Design review of a minibinder against UPF0178 protein KDA51_02810

The target was the bacterial UPF0178 protein KDA51_02810, or possibly one domain of it. Its binding site ran along a helix and into the loops at either end.

Target sequence: MKVWIDADAAPWEVKETVFRAARRLKFETVMVANSSLALPPNAPTVSMVTVAAGANIADRYIVTHSQPGDLVITADIPLAAELVAKQVMVVDPRGDEHTADNIQSRLSMRDFLDGMRGAGTLSGGARPYDNRDKKKFAAVLDRYLAKAHSSSVTRKKTSSNDPDSA

Starting binder sequence: SEQAKQDEEMTEGLEMFFEVLNKAPNAREAIKGLKKVLKKAKHELMKEILREYIKFLKRNIKKNFSKMYYYKMLYKIGDKAAKKYIAENQ

Computed backbone of the complex, before any changes:
């Protein structure tokens, strides 16, 4: 499992949480952004891909290079819909999971909220990222990582049984 | 802030609303779920949207529309309710 972050949208707290987990569990993490970002020096499995400016360019890179079973962290619901369609797991920075069963509803809700902001019944601002968001995201991330670790351990035990080494 | 709190209450109500619409297999089950959302709703615009949408479902209880049509009707009902809400709160 490889973890992909749309780093231009992700809160610093989300990046910190992923980096801390990557140091401990050594899973590969790819930061995708339209500018260079500082990476922590003690997380060797974390790498950067810099792309040209524009949300579609980063989106194309993530869709092209992610594989079934990878995890993408993004707030971009149209990107999430493309990824879910190819069996990539998607979680937003606040810990909301996007799945095949809910993605159309999520797209429809996004469109409804945009209409309400245009009508003036909602402000345009997202609420500040808080400690509850961080805890929810960390819990969801831990669940996906535990599932991937269990699958890796099971696959590794099966693959390391060499029939010639009796 | 009070505006941020009201925006959060509206968003929470909408999350529950869309969850019900996504999971309910028919209008009867959607009405049951939306009545529970209405009991928990805090934002007055959200309550108005819920009341009007439940009326729509009751009037059409025997029909079996696509999920996209149910979302389309939510947009129409939501737009009308929002315009009324703005007029009453100016």
């Amino acid at each position: 499992m490889k973890v992909w972050i749309d780093a231009d949208a992700a809160p610093w707290e989300v990046k910190e949480t992923v980096f801390r987990a990557a140091r401990r569990l050594k899973f590969e993490t790819v930061m995708v952004a339209n500018s260079s970002l500082a990476l922590p020096p003690n997380a060797p499995t974390v790498s950067m891909v810099t792309v040209a400016a524009g949300a579609n360019i980063a989106d194309r890179y993530i869709v092209t290079h992610s594989q079934p079973g990878d995890l993408v962290i993004t707030a971009d619901i149209p990107l999430a819909a493309e990824l879910v369609a190819k069996q990539v797991m998607v979680v937003d920075p606040r810990g909301d999971e996007h799945t095949a069963d809910n993605i159309q509803s999520r797209l429809s809700m996004r469109d409804f909220l945009d209409g309400m902001r245009g009508a003036g019944t909602l402000s345009g601002g997202a609420r500040p990222y808080d400690n509850r968001d961080k805890k929810k995201f960390a819990a969801v991330l831990d669940r996906y990582l535990a599932k991937a670790h269990s699958s890796s351990v099971t696959r590794k035990k099966t693959s390391s049984n060499d029939p010639d080494s009796a | 802030s009070e505006q941020a709190k009201q925006d959060e209450e509206m968003t929470e109500g909408l999350e529950m609303f869309f969850e019900v619409l996504n999971k309910a297999p028919n209008a009867r089950e959607a009405i049951k779920g939306l009545k529970k959302v209405l009991k928990k709703a805090k934002h007055e615009l959200m309550k108005e949207i819920l009341r009007e949408y439940i009326k729509f479902l009751k009037r059409n209880i025997k029909k079996n529309f696509s999920k996209m049509y149910y979302y389309k009707m939510l947009y129409k009902i939501g737009d009308k309710a929002a315009k009324k809400y703005i007029a009453e709160n100016q």

All structures and binding effects described here, however plausible, were computed rather than measured. Each mutant was made from the current lead, the best design up to that point, and compared with it. The binder had 90 residues; below, numbers up to 90 refer to the binder and higher numbers to the target.

1. Against the starting design, the mutant with Leu14Val, Phe18Leu, Leu74Ser and Gly78Met lost heavily on predicted affinity. Leu14 and Phe18 on binder helix 1 and Leu74 on helix 4 had all rested against target Phe112, which Gly78 only grazed. No reliable binding pose emerged. Disturbed packing around that ring was a plausible cause, but no single edit could be blamed.

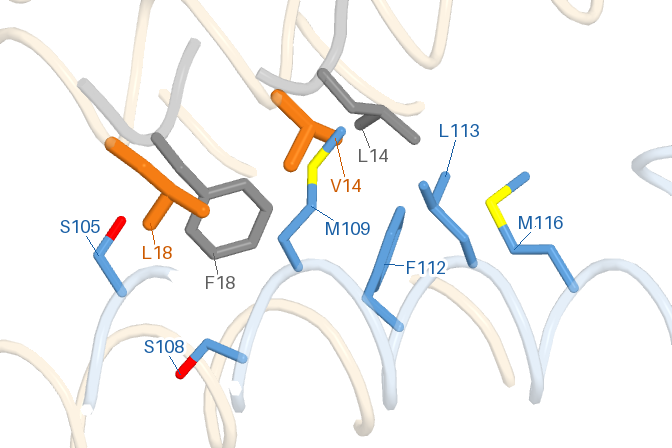
Phe18Leu and Leu14Val near target Met109, Phe112 and Leu113, with old side chains gray, new ones orange and target residues blue. These views use one predicted model apiece and draw its polar contacts as dashes; the text counts only contacts that most of the models share.

2. Given Phe18Leu, Leu45Ser, Tyr75Lys and Ile86Tyr, the binder was expected to bind far worse. Phe18 and Tyr75 had flanked target Phe112, with Tyr75 also hydrogen bonding to the Ser108 backbone, while Leu45 on helix 3 and Ile86 on helix 4 had met Thr121. The mutant could not be placed with confidence, perhaps because both patches changed at once.

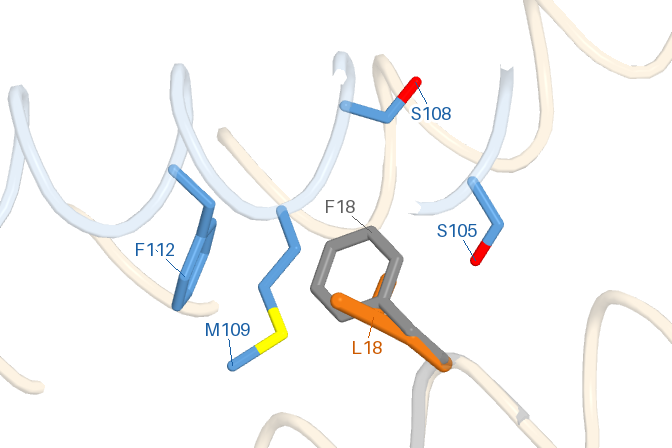
Phe18Leu, laid onto the earlier design's pose, beside target Ser108, Met109 and Phe112.

3. Phe18Ser left the current lead as much the better predicted binder. The phenyl ring had lain across target Ser108, Met109 and Phe112, and without it no convincing complex was modelled. Small, polar serine probably could not cover this largely hydrophobic surface.

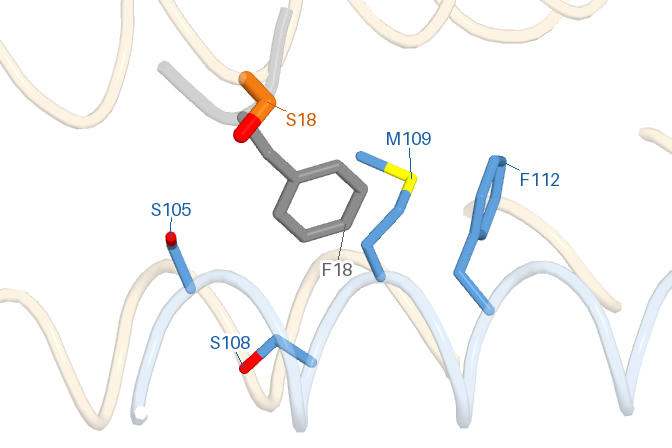
Phe18Ser facing target Ser105, Ser108, Met109 and Phe112.

4. For Leu14Val alone, modelled binding was stronger than that of the current lead. Valine kept leucine's contacts with target Phe112 and Leu113 and added Met109, while binder Ala82 settled against Met116. A side chain branched close to the backbone may have fitted this spot more comfortably. This mutant became the current lead.

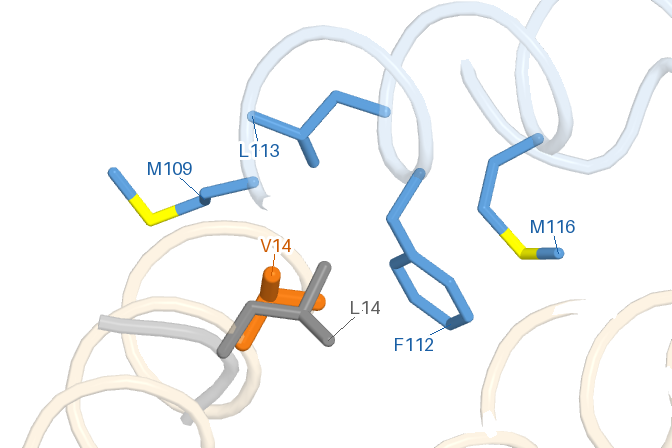
Leu14Val among target Met109, Phe112, Leu113 and Met116.

5. Against the current lead, Leu45Tyr lost by a wide margin on computed affinity. Tyrosine retained the contact with target Thr121 and reached Met116, which binder Ala82 no longer touched. Although Tyr71 and Tyr75 also gained contacts, the larger ring may have crowded this end of the interface.

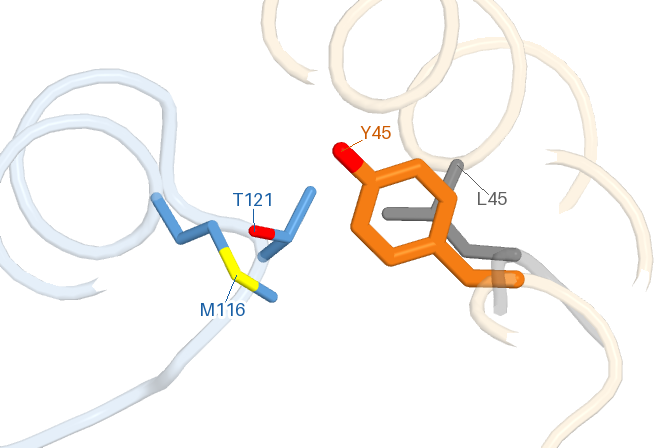
Leu45Tyr beside target Met116 and Thr121.

6. With Asp7Glu, the binder was predicted to bind worse. Asp7 on helix 1 had leaned on target Leu122 and hydrogen bonded to the backbone and side chain of Ser123. Glutamate, one methylene longer, preserved all of this, so the contacts did not explain the loss.

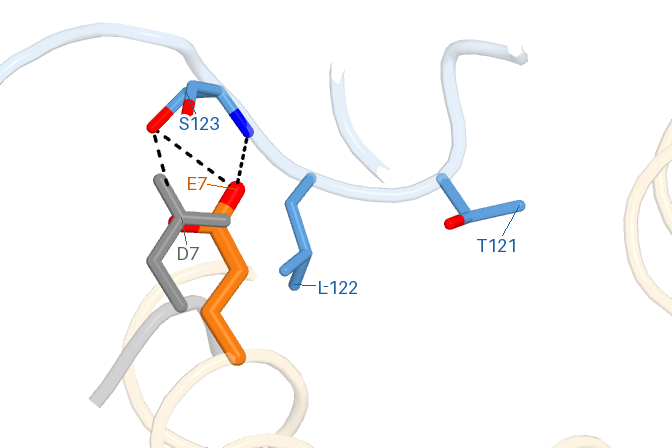
Asp7Glu at target Thr121, Leu122 and Ser123.

7. Val14Ile, Met46Ala, Met73Glu and Ile86Lys together roughly matched the current lead in predicted binding. Ile14 held target Phe112 and Leu113 but not Met109, and Lys86 exchanged packing against Gly120 and Thr121 for a hydrogen bond to the Ala119 backbone. Positions 46 and 73 made no lasting target contact before or after. The edits may have been neutral or offsetting, and none was kept.

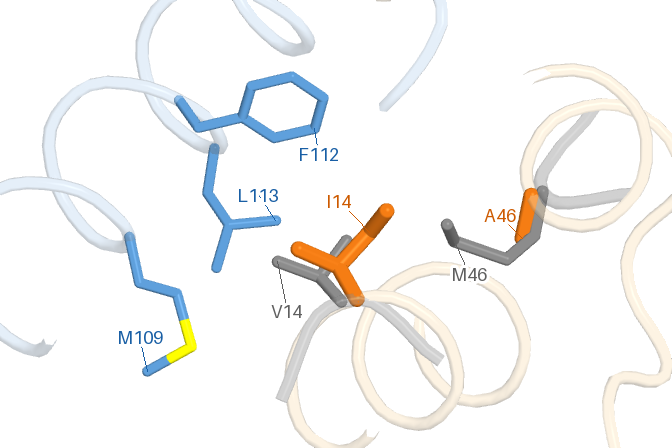
Val14Ile and Met46Ala, shown with target Met109, Phe112 and Leu113.

8. For Glu15Lys, Met68Tyr, Leu74Ala and Asp79Met, computed binding was stronger than that of the current lead. Like the glutamate, Lys15 on helix 1 touched target Met109, but it also formed a salt bridge with Asp96, despite lying near the like charge of Lys136. On helix 4, Met79 covered Gly115 and Met116, where aspartate had only brushed Met116. Tyr68 gave up the contact with Gln104, and Ala74 scarcely reached Phe112. Elsewhere, Asn22 and Tyr71 gained contacts, while Val14 lost Met109 and Tyr75 its hydrogen bond. The charge pair and new nonpolar packing plausibly outweighed the losses, though no edit was isolated. All four were carried forward in the new lead.

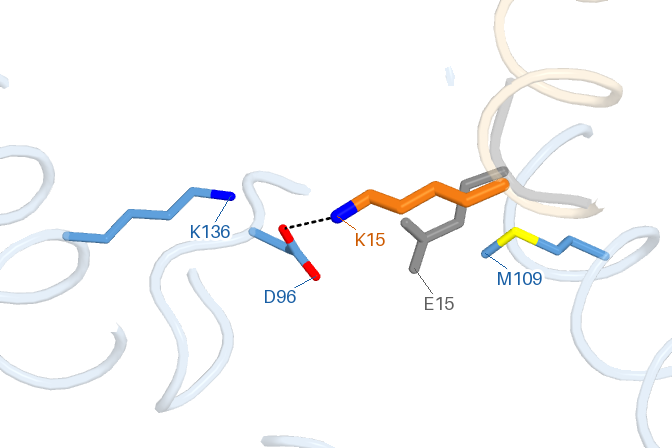
Glu15Lys with target Asp96, Met109 and Lys136.

9. Against the current lead, Met79Ile about tied on predicted affinity. The shorter isoleucine stayed on target Gly115 but left Met116, while binder Val14 regained Met109. Methionine's extra reach therefore seemed dispensable, although Met79 was retained.

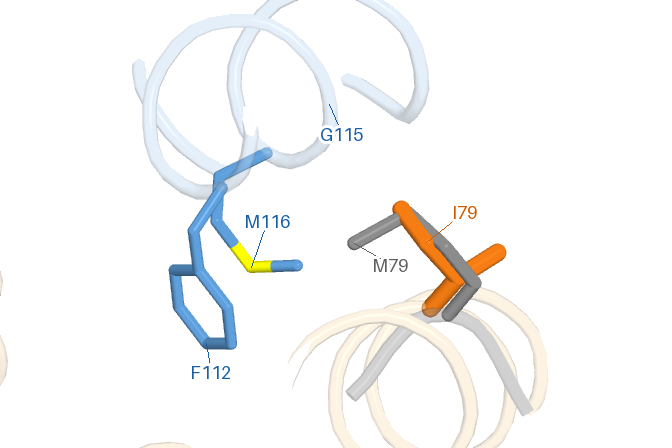
Met79Ile near target Phe112, Gly115 and Met116.

10. Given Asp7Trp, Lys15Tyr, Phe17Arg and Leu45His, the binder was expected to bind much worse. These edits removed the side chains that had hydrogen bonded to target Ser123, paired with Asp96, skimmed Phe112 and rested on Thr121, respectively. Losing the polar links could have mattered, but without a dependable pose the effects could not be separated.

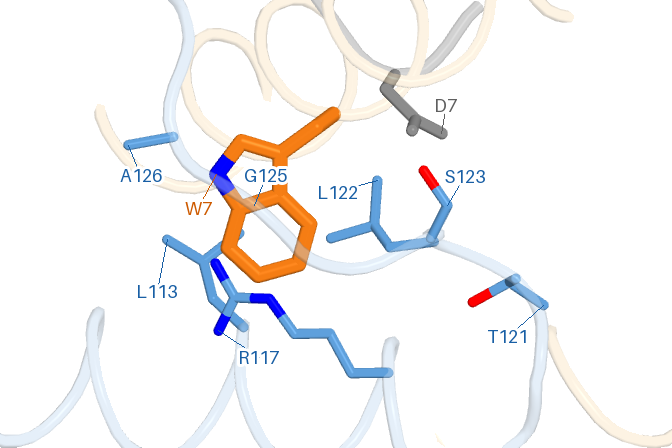
Asp7Trp, superimposed on the earlier design's pose, near target Thr121, Leu122 and Ser123.

11. Ile86Lys alone left the current lead about equalled as a predicted binder. Isoleucine had sat against target Thr121, whereas lysine only grazed Ala119, Gly120 and Thr121; binder Met79 picked up Phe112. Close packing at position 86 appeared to matter little, and the edit was not adopted.

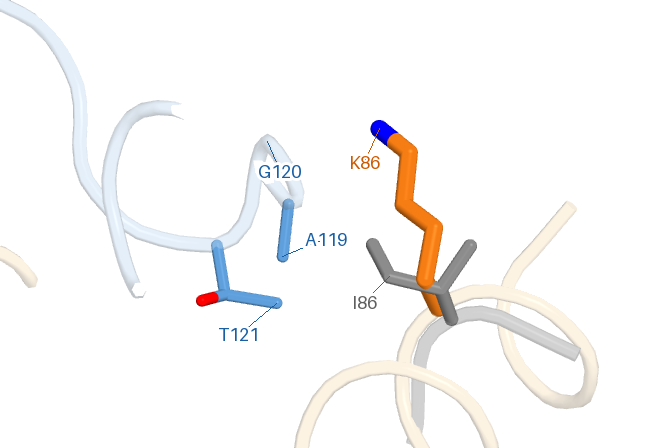
Ile86Lys beside target Ala119, Gly120 and Thr121.

12. For Phe18Trp, modelled binding was on par with that of the current lead. Tryptophan kept phenylalanine's contacts, adding packing against target Ser105 and a hydrogen bond to Ser108. Elsewhere, binder Val14 gained Met109, Ile49 lost Phe112, and Met79 shifted from Met116 to Phe112. A larger aromatic ring apparently fitted without net benefit, and Phe18 stayed.

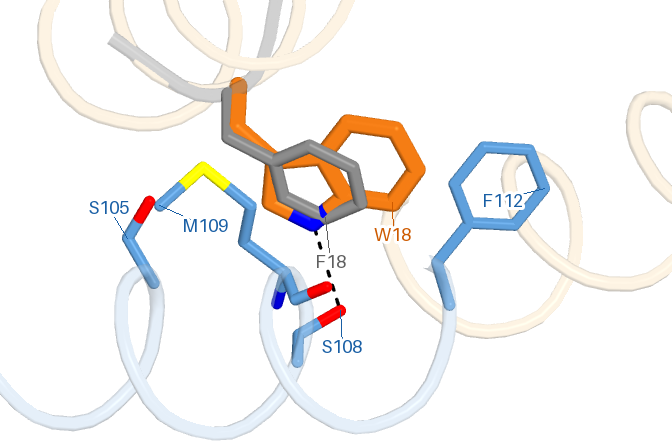
Phe18Trp facing target Ser105, Ser108, Met109 and Phe112.

13. Against the current lead, the mutant with Val14Phe, Leu45Ser, Tyr71Leu and Tyr75Arg lost badly on predicted affinity. Val14 had touched target Phe112 and Leu113, Leu45 had met Thr121, and the tyrosines had lined the helix from Gln104 to Phe112. No trustworthy pose was found. Crowding at position 14 and lost packing at the others were both possible causes.

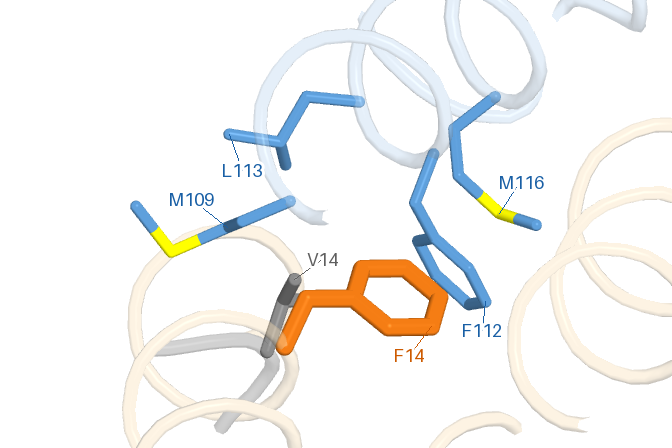
Val14Phe, laid onto the earlier design's pose, among target Met109, Phe112, Leu113 and Met116.

14. With Ala82Gly, the binder was expected to bind about as well as before. Removing the methyl group from helix 4 ended its contact with target Met116 and left only a glancing approach to Thr121, while binder Met79 gained Phe112. The lost contact seemed minor or compensated, and Ala82 remained.

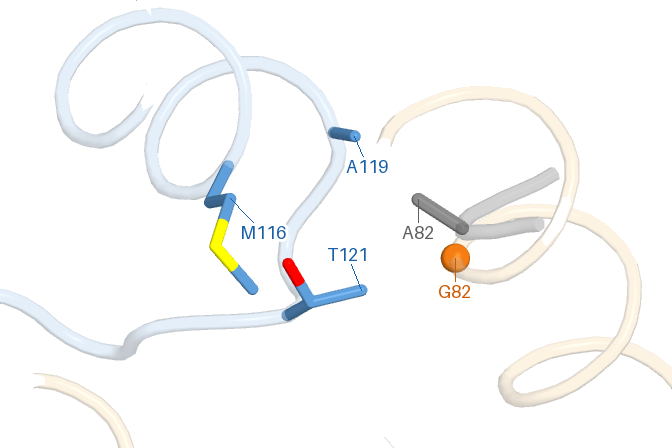
Ala82Gly near target Met116, Ala119 and Thr121.

15. Glu8Phe, Phe18Leu, Ile49Val and Tyr75Arg left the current lead as by far the better predicted binder. Position 8 had no steady target contact either way. Leu18 still touched target Ser108 and Met109, and Arg75 still touched Asp111, but both lost Phe112, which the shortened Val49 on helix 3 now hardly reached. Uncovering Phe112 was the likeliest shared cause.

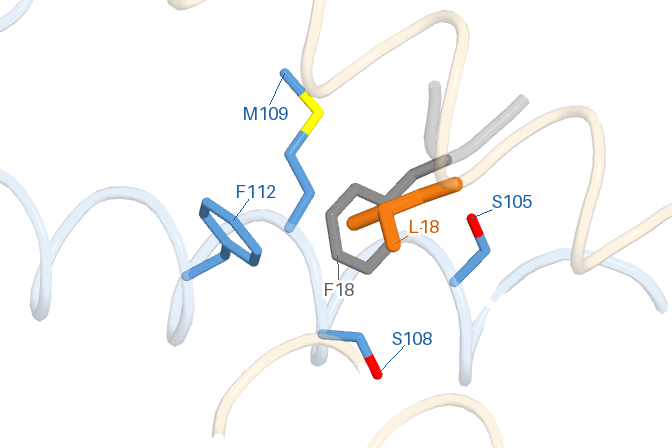
Phe18Leu with target Ser105, Ser108, Met109 and Phe112.

16. For Phe18Thr, computed binding was far weaker than that of the current lead. Threonine kept the hydrogen bond from its backbone to target Ser105 and the contact with Met109, but lost Ser108 and Phe112. Taken with the serine and tryptophan results, this suggested that position 18 needed the broad face of an aromatic ring.

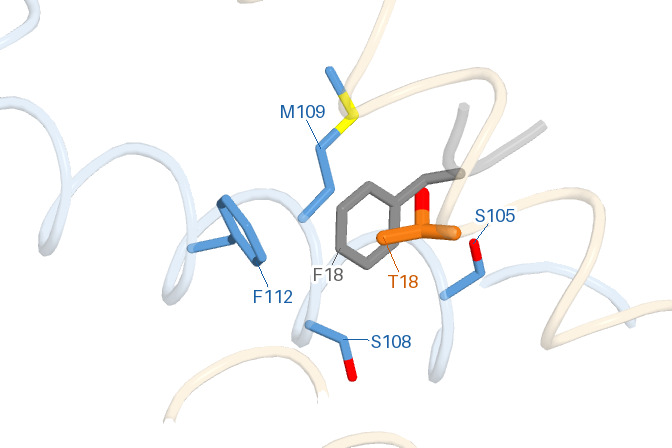
Phe18Thr facing target Ser105, Ser108, Met109 and Phe112.

17. Against the current lead, Val14Ile roughly tied on predicted affinity. Isoleucine kept target Phe112 and Leu113 and added Met109, while binder Met10 lost Met116. Valine and isoleucine both branch at the beta carbon, unlike leucine, so shape may have counted for more than size here. Val14 was kept.

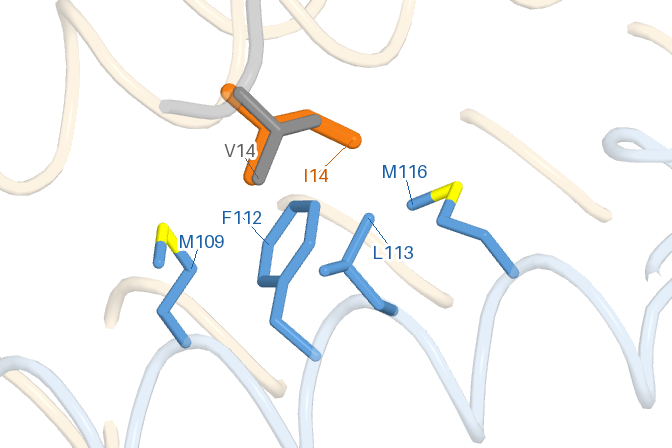
Val14Ile among target Met109, Phe112, Leu113 and Met116.

The best design overall was mutant 8, carrying Leu14Val, Glu15Lys, Met68Tyr, Leu74Ala and Asp79Met. It was predicted to bind far better than the starting design, and its interface was modelled with confidence.

Final binder sequence: SEQAKQDEEMTEGVKMFFEVLNKAPNAREAIKGLKKVLKKAKHELMKEILREYIKFLKRNIKKNFSKYYYYKMAYKIGMKAAKKYIAENQ

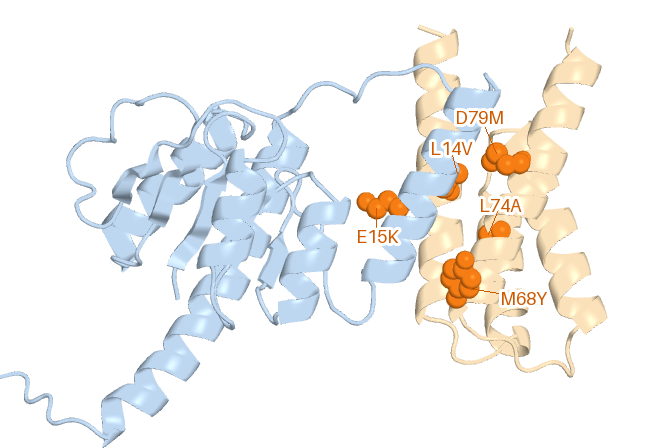
The whole final complex, with the target pale blue, the binder pale orange and side chains that differ from the start as orange spheres.

Above all, the predictions favored hydrophobic cover around target Phe112, supplied by binder positions 14, 18, 49 and 75. Single edits supported an aromatic ring at 18, either phenylalanine or tryptophan, and valine or isoleucine at 14. Support for Ile49, Tyr71 and Tyr75 came only from combined edits, as did that for a lysine at 15 facing target Asp96 and a nonpolar side chain at 79 over Gly115, where methionine and isoleucine served about equally.

At the target loop from Thr121 to Ser123, the predictions preferred aspartate to glutamate at binder position 7 and leucine to tyrosine at 45, while positions 82 and 86 tolerated the edits tried. They argued most strongly against a small polar residue at 18, a bulky tyrosine at 45, and combinations that stripped packing from target Phe112.